Side-chain replacements in a nanobody designed against Deferribacter RsfS

A helical tryptophan, close in sequence to a leucine and an isoleucine, marked the site studied on the ribosomal silencing factor RsfS from Deferribacter. The site also took in a serine-containing loop and strands carrying hydrophobic and acidic side chains. All structures and binding outcomes described here were computed, not measured.

Target sequence: MENLKLIYNVLDDKKGEDIVIYDIKNVSSIADFMVICTCTSEVHLEAVANELLFVMKHEKDLLPIAVDGLGKSRWVCIDFGDVIIHLMTDDVRKFYDLESIWGDCDKVSV

Starting nanobody sequence: QVQLQESGGGLVQPGGSLRLSCAASGTSVRIGRFGWYRQAPGKERELVASIYFDVDTKYAESVEGRFTISRDNVKNTLYLQMNSLKPEDTAMYYCRDVVTGSWGQGTQVTVSS

Computed backbone of the complex, before any changes:
């Protein structure tokens, strides 16, 4: 929960849009929470991802298990173990429609 | 850099089975979206199966019920189990990291009639 608040604050401070947190504990055995955030461009997405990685390392000593898409993508996935973050441009978010997968899960407010 | 290396293709009789593997590096098959695609001679590359996280799998209508996509997070490897193979399944098979758009080099599957 404390990590979710920090993640949300970083995304919001870096002007991430339409930030949604799903509690996925009842549908997934891999993670507890799924965070989805829209970024305006590949450059914005990379900046947000890098800031998030930096802040979580320095404030929480939390390193990702995996990062996919960093640097050259309109979609970045960051795996912090219990929390998975998707950073996507709007077109990619709409096309893959992850909300149709997770939308029946409870949303979390931090 | 994402690198994807397919293996497990070969020649098989109709009704037979093959298991394709895609060893990944520079990415994790645990997260994101991955897929198997195929391209038969003279045809466009088409989606065969995709997997997202541990909750969503999709299959082309022509392979549903016969093929199974899966992964091994420890080996960082994506699999395609292909059963009840037909001559029309003959194609070059590719794995893809959908998040990055990266492709493997492919593995040939030939179902002899």
């Amino acid at each position: 929960m404390e990590n979710l608040k920090l993640i949300y604050n970083v995304l919001d401070d870096k002007k991430g849009e339409d930030i949604v947190i799903y509690d996925i504990k009842n549908v997934s055995s891999i993670a507890d929470f799924m965070v989805i955030c829209t970024c305006t461009s590949e450059v914005h997405l990379e900046a947000v991802a890098n800031e998030l990685l930096f802040v979580m390392k320095h404030e929480k000593d939390l390193l990702p298990i995996a990062v996919d898409g960093l640097g050259k993508s309109r979609w970045v996935c960051i795996d912090f173990g219990d929390v998975i973050i998707h950073l996507m441009t709007d077109d990619v978010r709409k096309f893959y429609d992850l909300e149709s997968i997770w939308g029946d899960c409870d949303k979390v407010s931090v | 850099q994402v690198q994807l290396q397919e293996s497990g293709g070969g020649l098989v009789q109709p009704g037979g089975s093959l298991r394709l593997s895609c060893a990944a590096s520079g990415t994790s098959v645990r997260i994101g979206r991955f897929g198997w695609y195929r391209q038969a001679p003279g045809k466009e590359r088409e989606l065969v199966a995709s997997i997202y996280f541990d909750v969503d799998t999709k299959y082309a209508e022509s392979v549903e019920g016969r093929f199974t996509i899966s992964r091994d997070n420890v080996k960082n490897t994506l699999y395609l189990q292909m059963n009840s193979l037909k001559p029309e399944d003959t194609a070059m098979y590719y794995c893809r990291d959908v998040v990055t758009g990266s492709w493997g080099q492919g593995t040939q599957v030939t179902v002899s009639s």

Numbering runs sequentially along each chain, without an antibody scheme. Initially, the binder's CDR2 lay against target Trp102 and the Ser28–Ile30 loop, CDR1 reached target Asp68 and Asp79, and CDR3 met target Trp75 and Tyr96. Each mutant was compared with its parent sequence, the best design up to that point.

The binder bearing V98R+T100S, both in CDR3, was predicted to bind far worse than the parent sequence. Binder Val98 had rested against target Tyr96, while Thr100 had only grazed target Asp68, Gly69 and Ser73. The mutant could not be placed reliably, so its contacts offered no explanation.

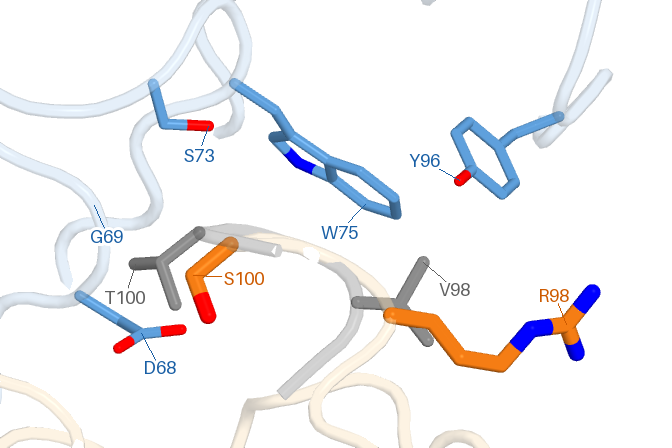
V98R+T100S with target Asp68, Trp75 and Tyr96, showing old side chains in gray, new ones in orange and target residues in blue. In every panel, a dashed line is a polar contact in that particular model; some don't hold up in repeat predictions, and the text doesn't count them.

With T100S alone, the binder was predicted to hold the target more firmly, and this became the parent sequence. Serine made the same marginal contacts as threonine, but binder Val98 now reached target Trp75, and Val99 reached target Val76. Losing a methyl group may have let CDR3 settle closer. The result also implicated the long, charged Arg98 in the preceding loss.

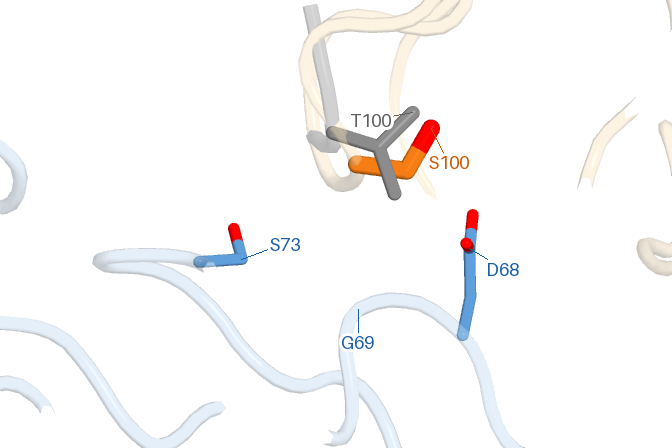
T100S with target Asp68, Gly69 and Ser73.

Predicted affinity following R30H+D54F turned out far lower, with no reliable binding pose. In CDR1, binder Arg30 had lain against target Ile30 and formed a salt bridge with target Asp79. In CDR2, Asp54 had hydrogen-bonded to target Ser28 and the Ser29 backbone. Histidine is shorter than arginine and mostly neutral, and a phenyl ring cannot replace those hydrogen bonds, so either replacement could have been responsible.

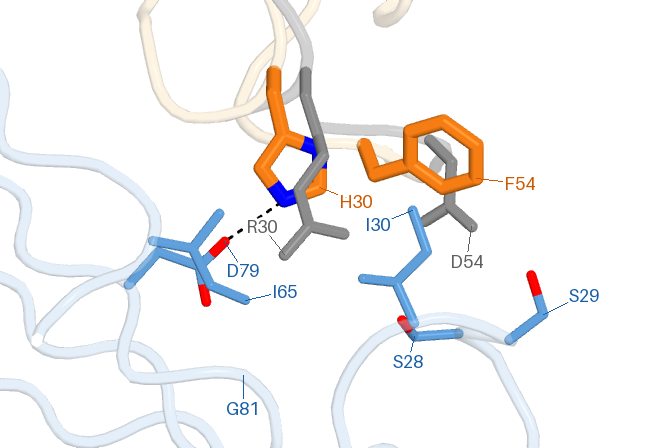
R30H+D54F with target Ser28, Ser29, Ile30 and Asp79.

The mutant bearing T27P+D56I bound far worse than the parent sequence in the prediction. Proline at CDR1 position 27 gave up threonine's hydrogen bond to target Asp68 and merely brushed target Ala66. Isoleucine at CDR2 position 56 lost aspartate's contact with target Ile101. The pose shifted, and binder Tyr52 lost target Leu98, Ile101 and its hydrogen bond to Trp102, which new contacts elsewhere apparently did not offset.

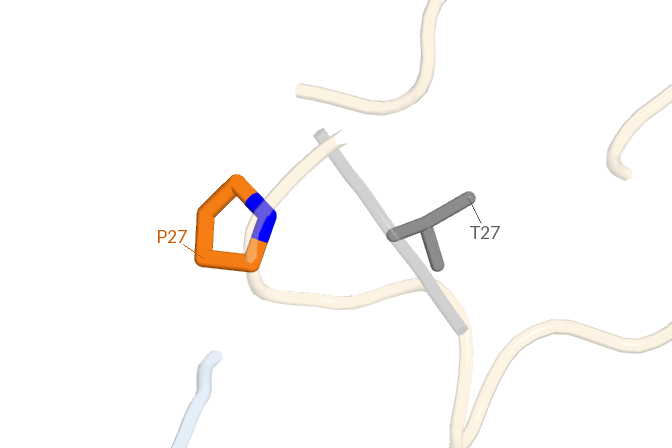
T27P with the old binder overlaid on the new pose, where no target residue is near enough to be drawn.

With G32A in CDR1, the modelled binder held the target less firmly. Glycine had scarcely met target Cys77, and alanine scarcely met target Asp68. These contacts did not explain the loss, although the loop may favor a backbone shape that glycine adopts more easily.

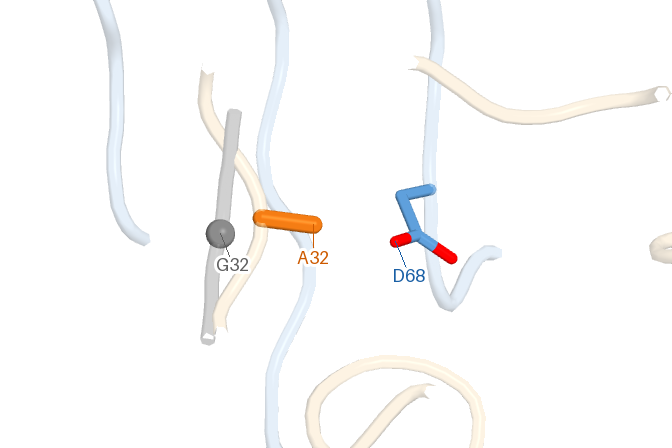
G32A with target Asp68.

Computed affinity following R30S+F53W was lower. Binder Ser30 was too short and lacked the charge to keep the salt bridge with target Asp79. In CDR2, Trp53 retained phenylalanine's contacts with target Ile30, Met34 and Ile84 but lost Trp102, and binder Asp54 lost its hydrogen bond to target Ser28. The larger ring may have fitted poorly, but its effect could not be separated from that of the missing arginine.

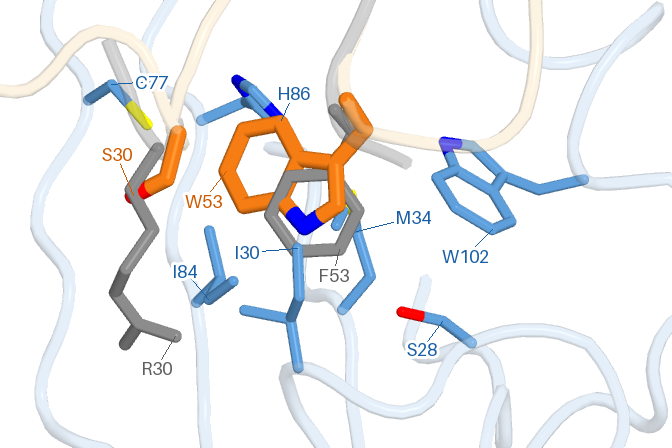
R30S+F53W with target Ile30, Met34, Ile84 and Trp102.

The binder bearing D54R was expected to bind far worse than the parent sequence, and no dependable pose emerged. Aspartate had accepted hydrogen bonds from the target's Ser28–Ser29 loop, whereas arginine is a much longer, positively charged donor. This single replacement suggested that the loop favored a short acceptor.

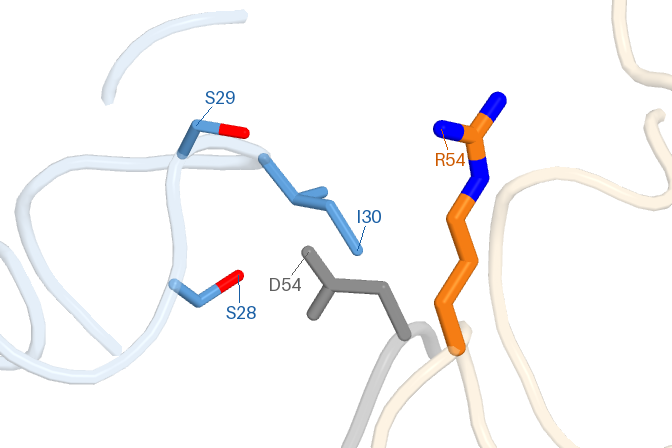
D54R with target Ser28, Ser29 and Ile30.

With V55M in CDR2, the binder was predicted to grip the target less firmly. Methionine lay against target Ile101 and Trp102 just as valine had, so the contacts left the loss unexplained. A compact, rigid side chain may simply have suited this spot better.

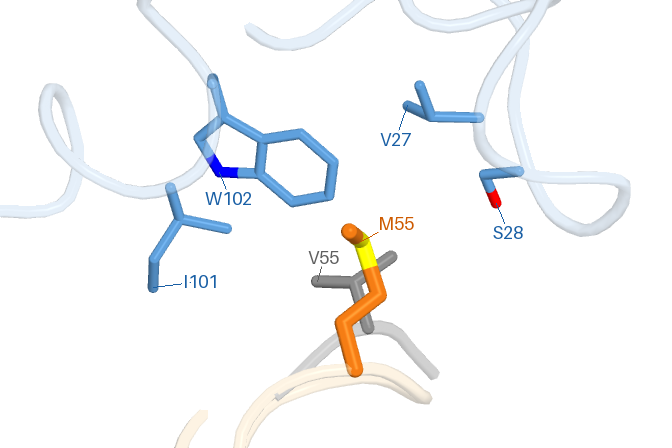
V55M with target Val27, Ser28, Ile101 and Trp102.

Predicted affinity following R33L+F53M turned out higher, and both replacements passed into the parent sequence. In CDR1, Leu33 kept arginine's contact with target Tyr96 and added Trp75, placing a nonpolar side chain against aromatic ones. Binder Met53 preserved phenylalanine's contacts with target Ile30, Met34, Ile84 and Trp102, and binder Ile31 gained target Ile84. Improved hydrophobic fit plausibly outweighed the losses, which included the hydrogen bond from binder Tyr52 to target Trp102. Neither replacement was tested alone.

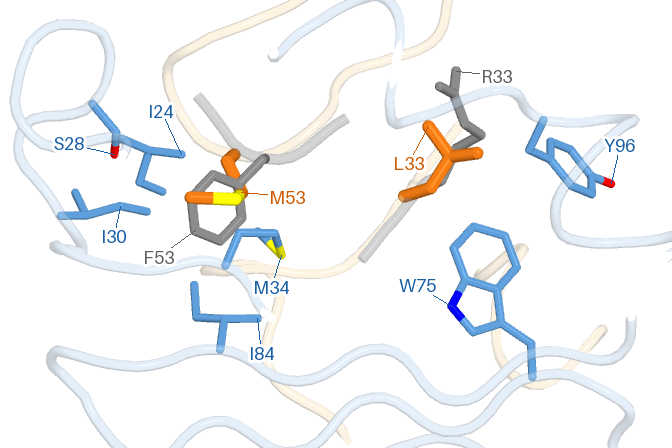
R33L+F53M with target Ile30, Met34, Trp75, Ile84 and Tyr96.

The mutant carrying D54S+V55L was modelled as binding worse than the parent sequence. Binder Ser54 only skimmed the target loop, without aspartate's hydrogen bonds to Ser28 and Ser29. Binder Leu55 made no lasting contact, whereas valine had by now touched target Val27, Ser28, Ile101 and Trp102. Both changes appeared to loosen CDR2.

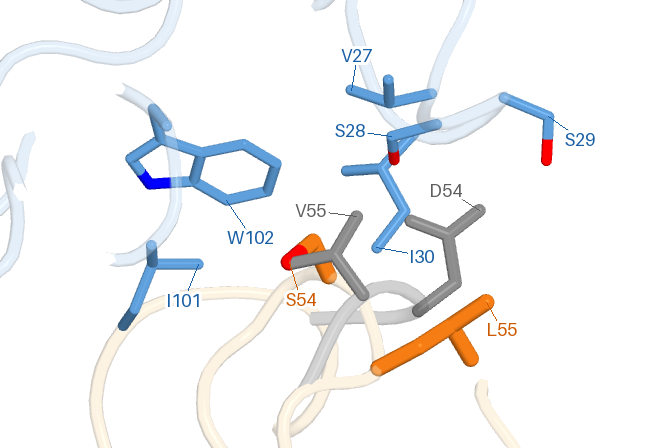
D54S+V55L with target Val27, Ser28, Ser29, Ile101 and Trp102.

With T27K, the binder held the target less firmly in the model. Lysine exchanged threonine's hydrogen bond to target Asp68 for a salt bridge and side-chain contact with the same residue. The charge pairing looked favorable, but may not have repaid the cost of ordering and partly desolvating a long side chain.

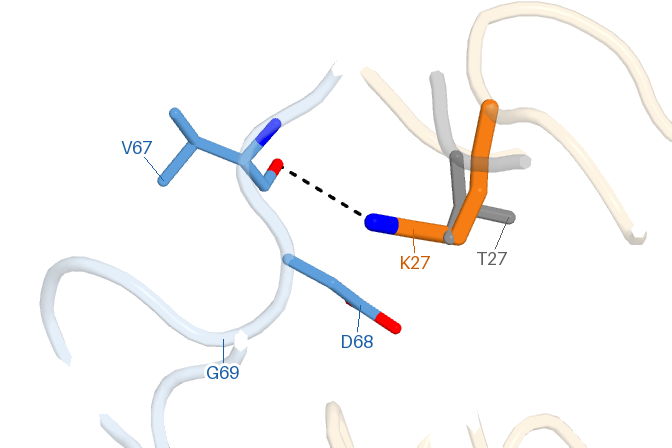
T27K with target Val67, Asp68 and Gly69.

Computed affinity following D54Q+V99M was far lower. Binder Gln54 lost the hydrogen bonds to target Ser28 and Ser29 and only brushed Ile30. In CDR3, Met99 added target Val76 and Cys77 to valine's contacts with Asp68 and Trp75, but lost the backbone hydrogen bond to Ser73. Binder Ile31 moved toward target Ala66–Asp68, and binder Arg30 released the target Gly81 backbone. Extra nonpolar contact apparently did not make up for the missing hydrogen bonds.

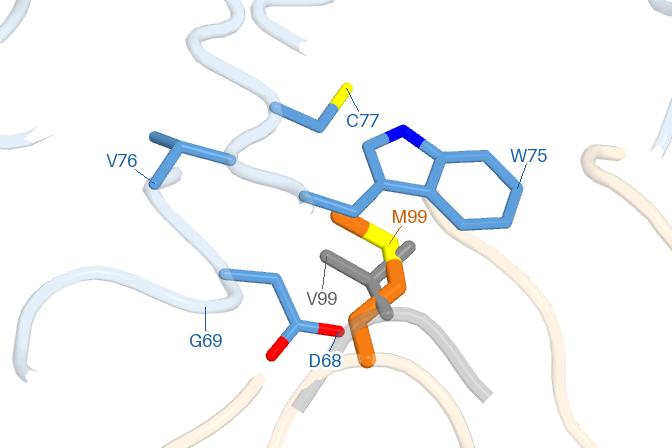
V99M with target Asp68, Trp75, Val76 and Cys77.

The binder bearing L33I+Y52R was predicted to bind far worse than the parent sequence. Binder Ile33 kept target Trp75 and Tyr96 and added Leu98. In CDR2, Tyr52 had hydrogen-bonded to target His86 and nestled against Leu98, Ile101 and Trp102. Of these, arginine kept only Ile101, instead hydrogen-bonding to target Ser100 and the backbone of target Tyr96 and Asp97. Removing the ring from this largely hydrophobic pocket was the likelier cause, though it was not isolated.

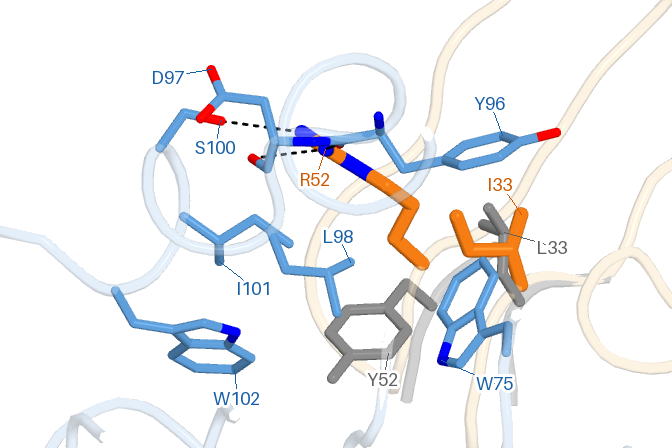
L33I+Y52R with target Trp75, Tyr96, Leu98, Ile101 and Trp102.

With D97M+V99I in CDR3, the binder was expected to hold the target less firmly. Binder Met97 replaced a like-charge approach to target Asp68 with nonpolar contact, and binder Ser100 gained a hydrogen bond to that aspartate. However, binder Ile99 lost the backbone hydrogen bond to target Ser73, binder Thr27 lost its bond to Asp68, and binder Met53 left target Ile84. These losses may have outweighed any relief of repulsion.

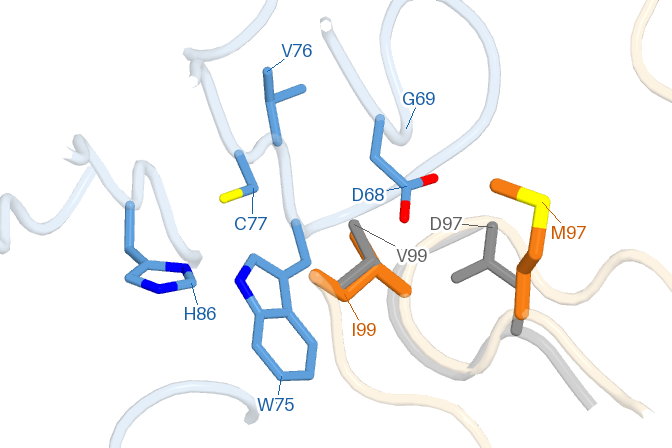
D97M+V99I with target Asp68, Trp75, Val76 and Cys77.

Predicted affinity following I31M in CDR1 was essentially unchanged, and the parent sequence was retained. Methionine kept target Cys77 and Asp79 while trading Ile84 for Ala66, Val67 and Asp68. This strand surface appeared to accept either hydrophobic shape.

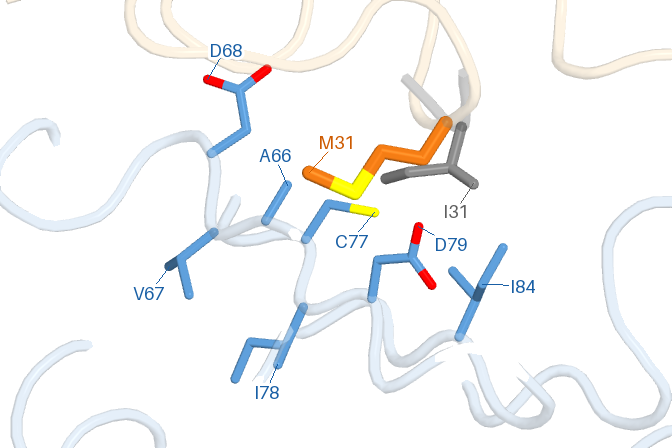
I31M with target Ala66, Asp68, Cys77, Asp79 and Ile84.

The mutant bearing D97G+S100D bound worse than the parent sequence in the prediction. Binder Gly97 removed the negative charge near target Asp68 and made no stable contact, but Asp100 brought a new one where serine had been marginal. The repulsion was probably just relocated, and glycine may also have loosened CDR3.

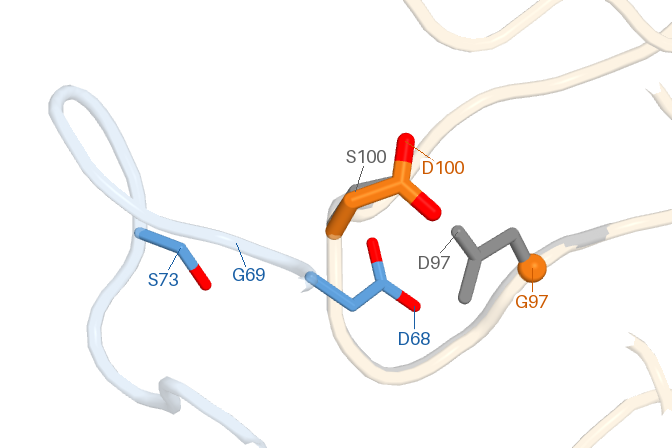
D97G+S100D with target Asp68, Gly69 and Ser73.

The best design overall carried R33L+F53M+T100S. It was predicted to bind far better than the starting nanobody, although confidence in its modelled interface was only moderate.

Final nanobody sequence: QVQLQESGGGLVQPGGSLRLSCAASGTSVRIGLFGWYRQAPGKERELVASIYMDVDTKYAESVEGRFTISRDNVKNTLYLQMNSLKPEDTAMYYCRDVVSGSWGQGTQVTVSS

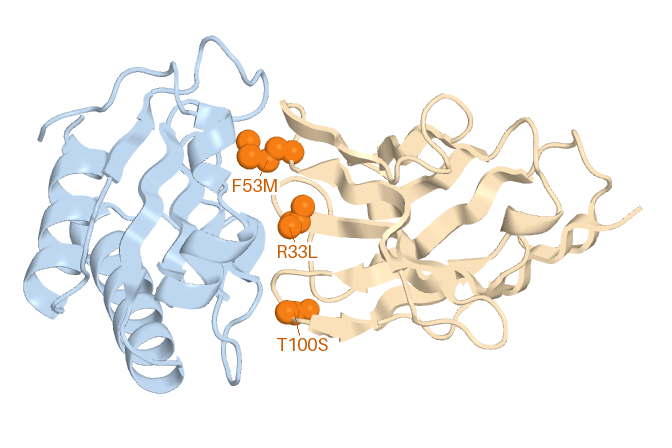
The whole final complex, with the target in pale blue, the binder in pale orange and side chains that differ from the start as orange spheres.

The predictions favored a hydrophobic interface flanked by specific polar contacts. Binder CDR2 carried much of it, with tyrosine at 52 against target His86 and Trp102, methionine at 53 against target Met34 and Ile84, aspartate at 54 bonded to the target's Ser28–Ser29 loop, and compact valine at 55. In CDR1, they favored threonine at 27 for target Asp68, arginine at 30 for target Asp79, isoleucine or methionine at 31, glycine at 32 and leucine at 33, the last supported only together with Met53. In CDR3, they favored valines at 98 and 99 near target Tyr96 and Trp75, followed by a small, neutral serine at 100.

The predictions argued against replacing binder Asp54, lengthening residue 55 or adding lysine at 27. On evidence from paired replacements, they also disfavored arginine at 52 or 98, larger side chains at 99 and an acid at 100. Additional contacts did not improve predicted binding when they came at the expense of the hydrogen bonds to the target's serines.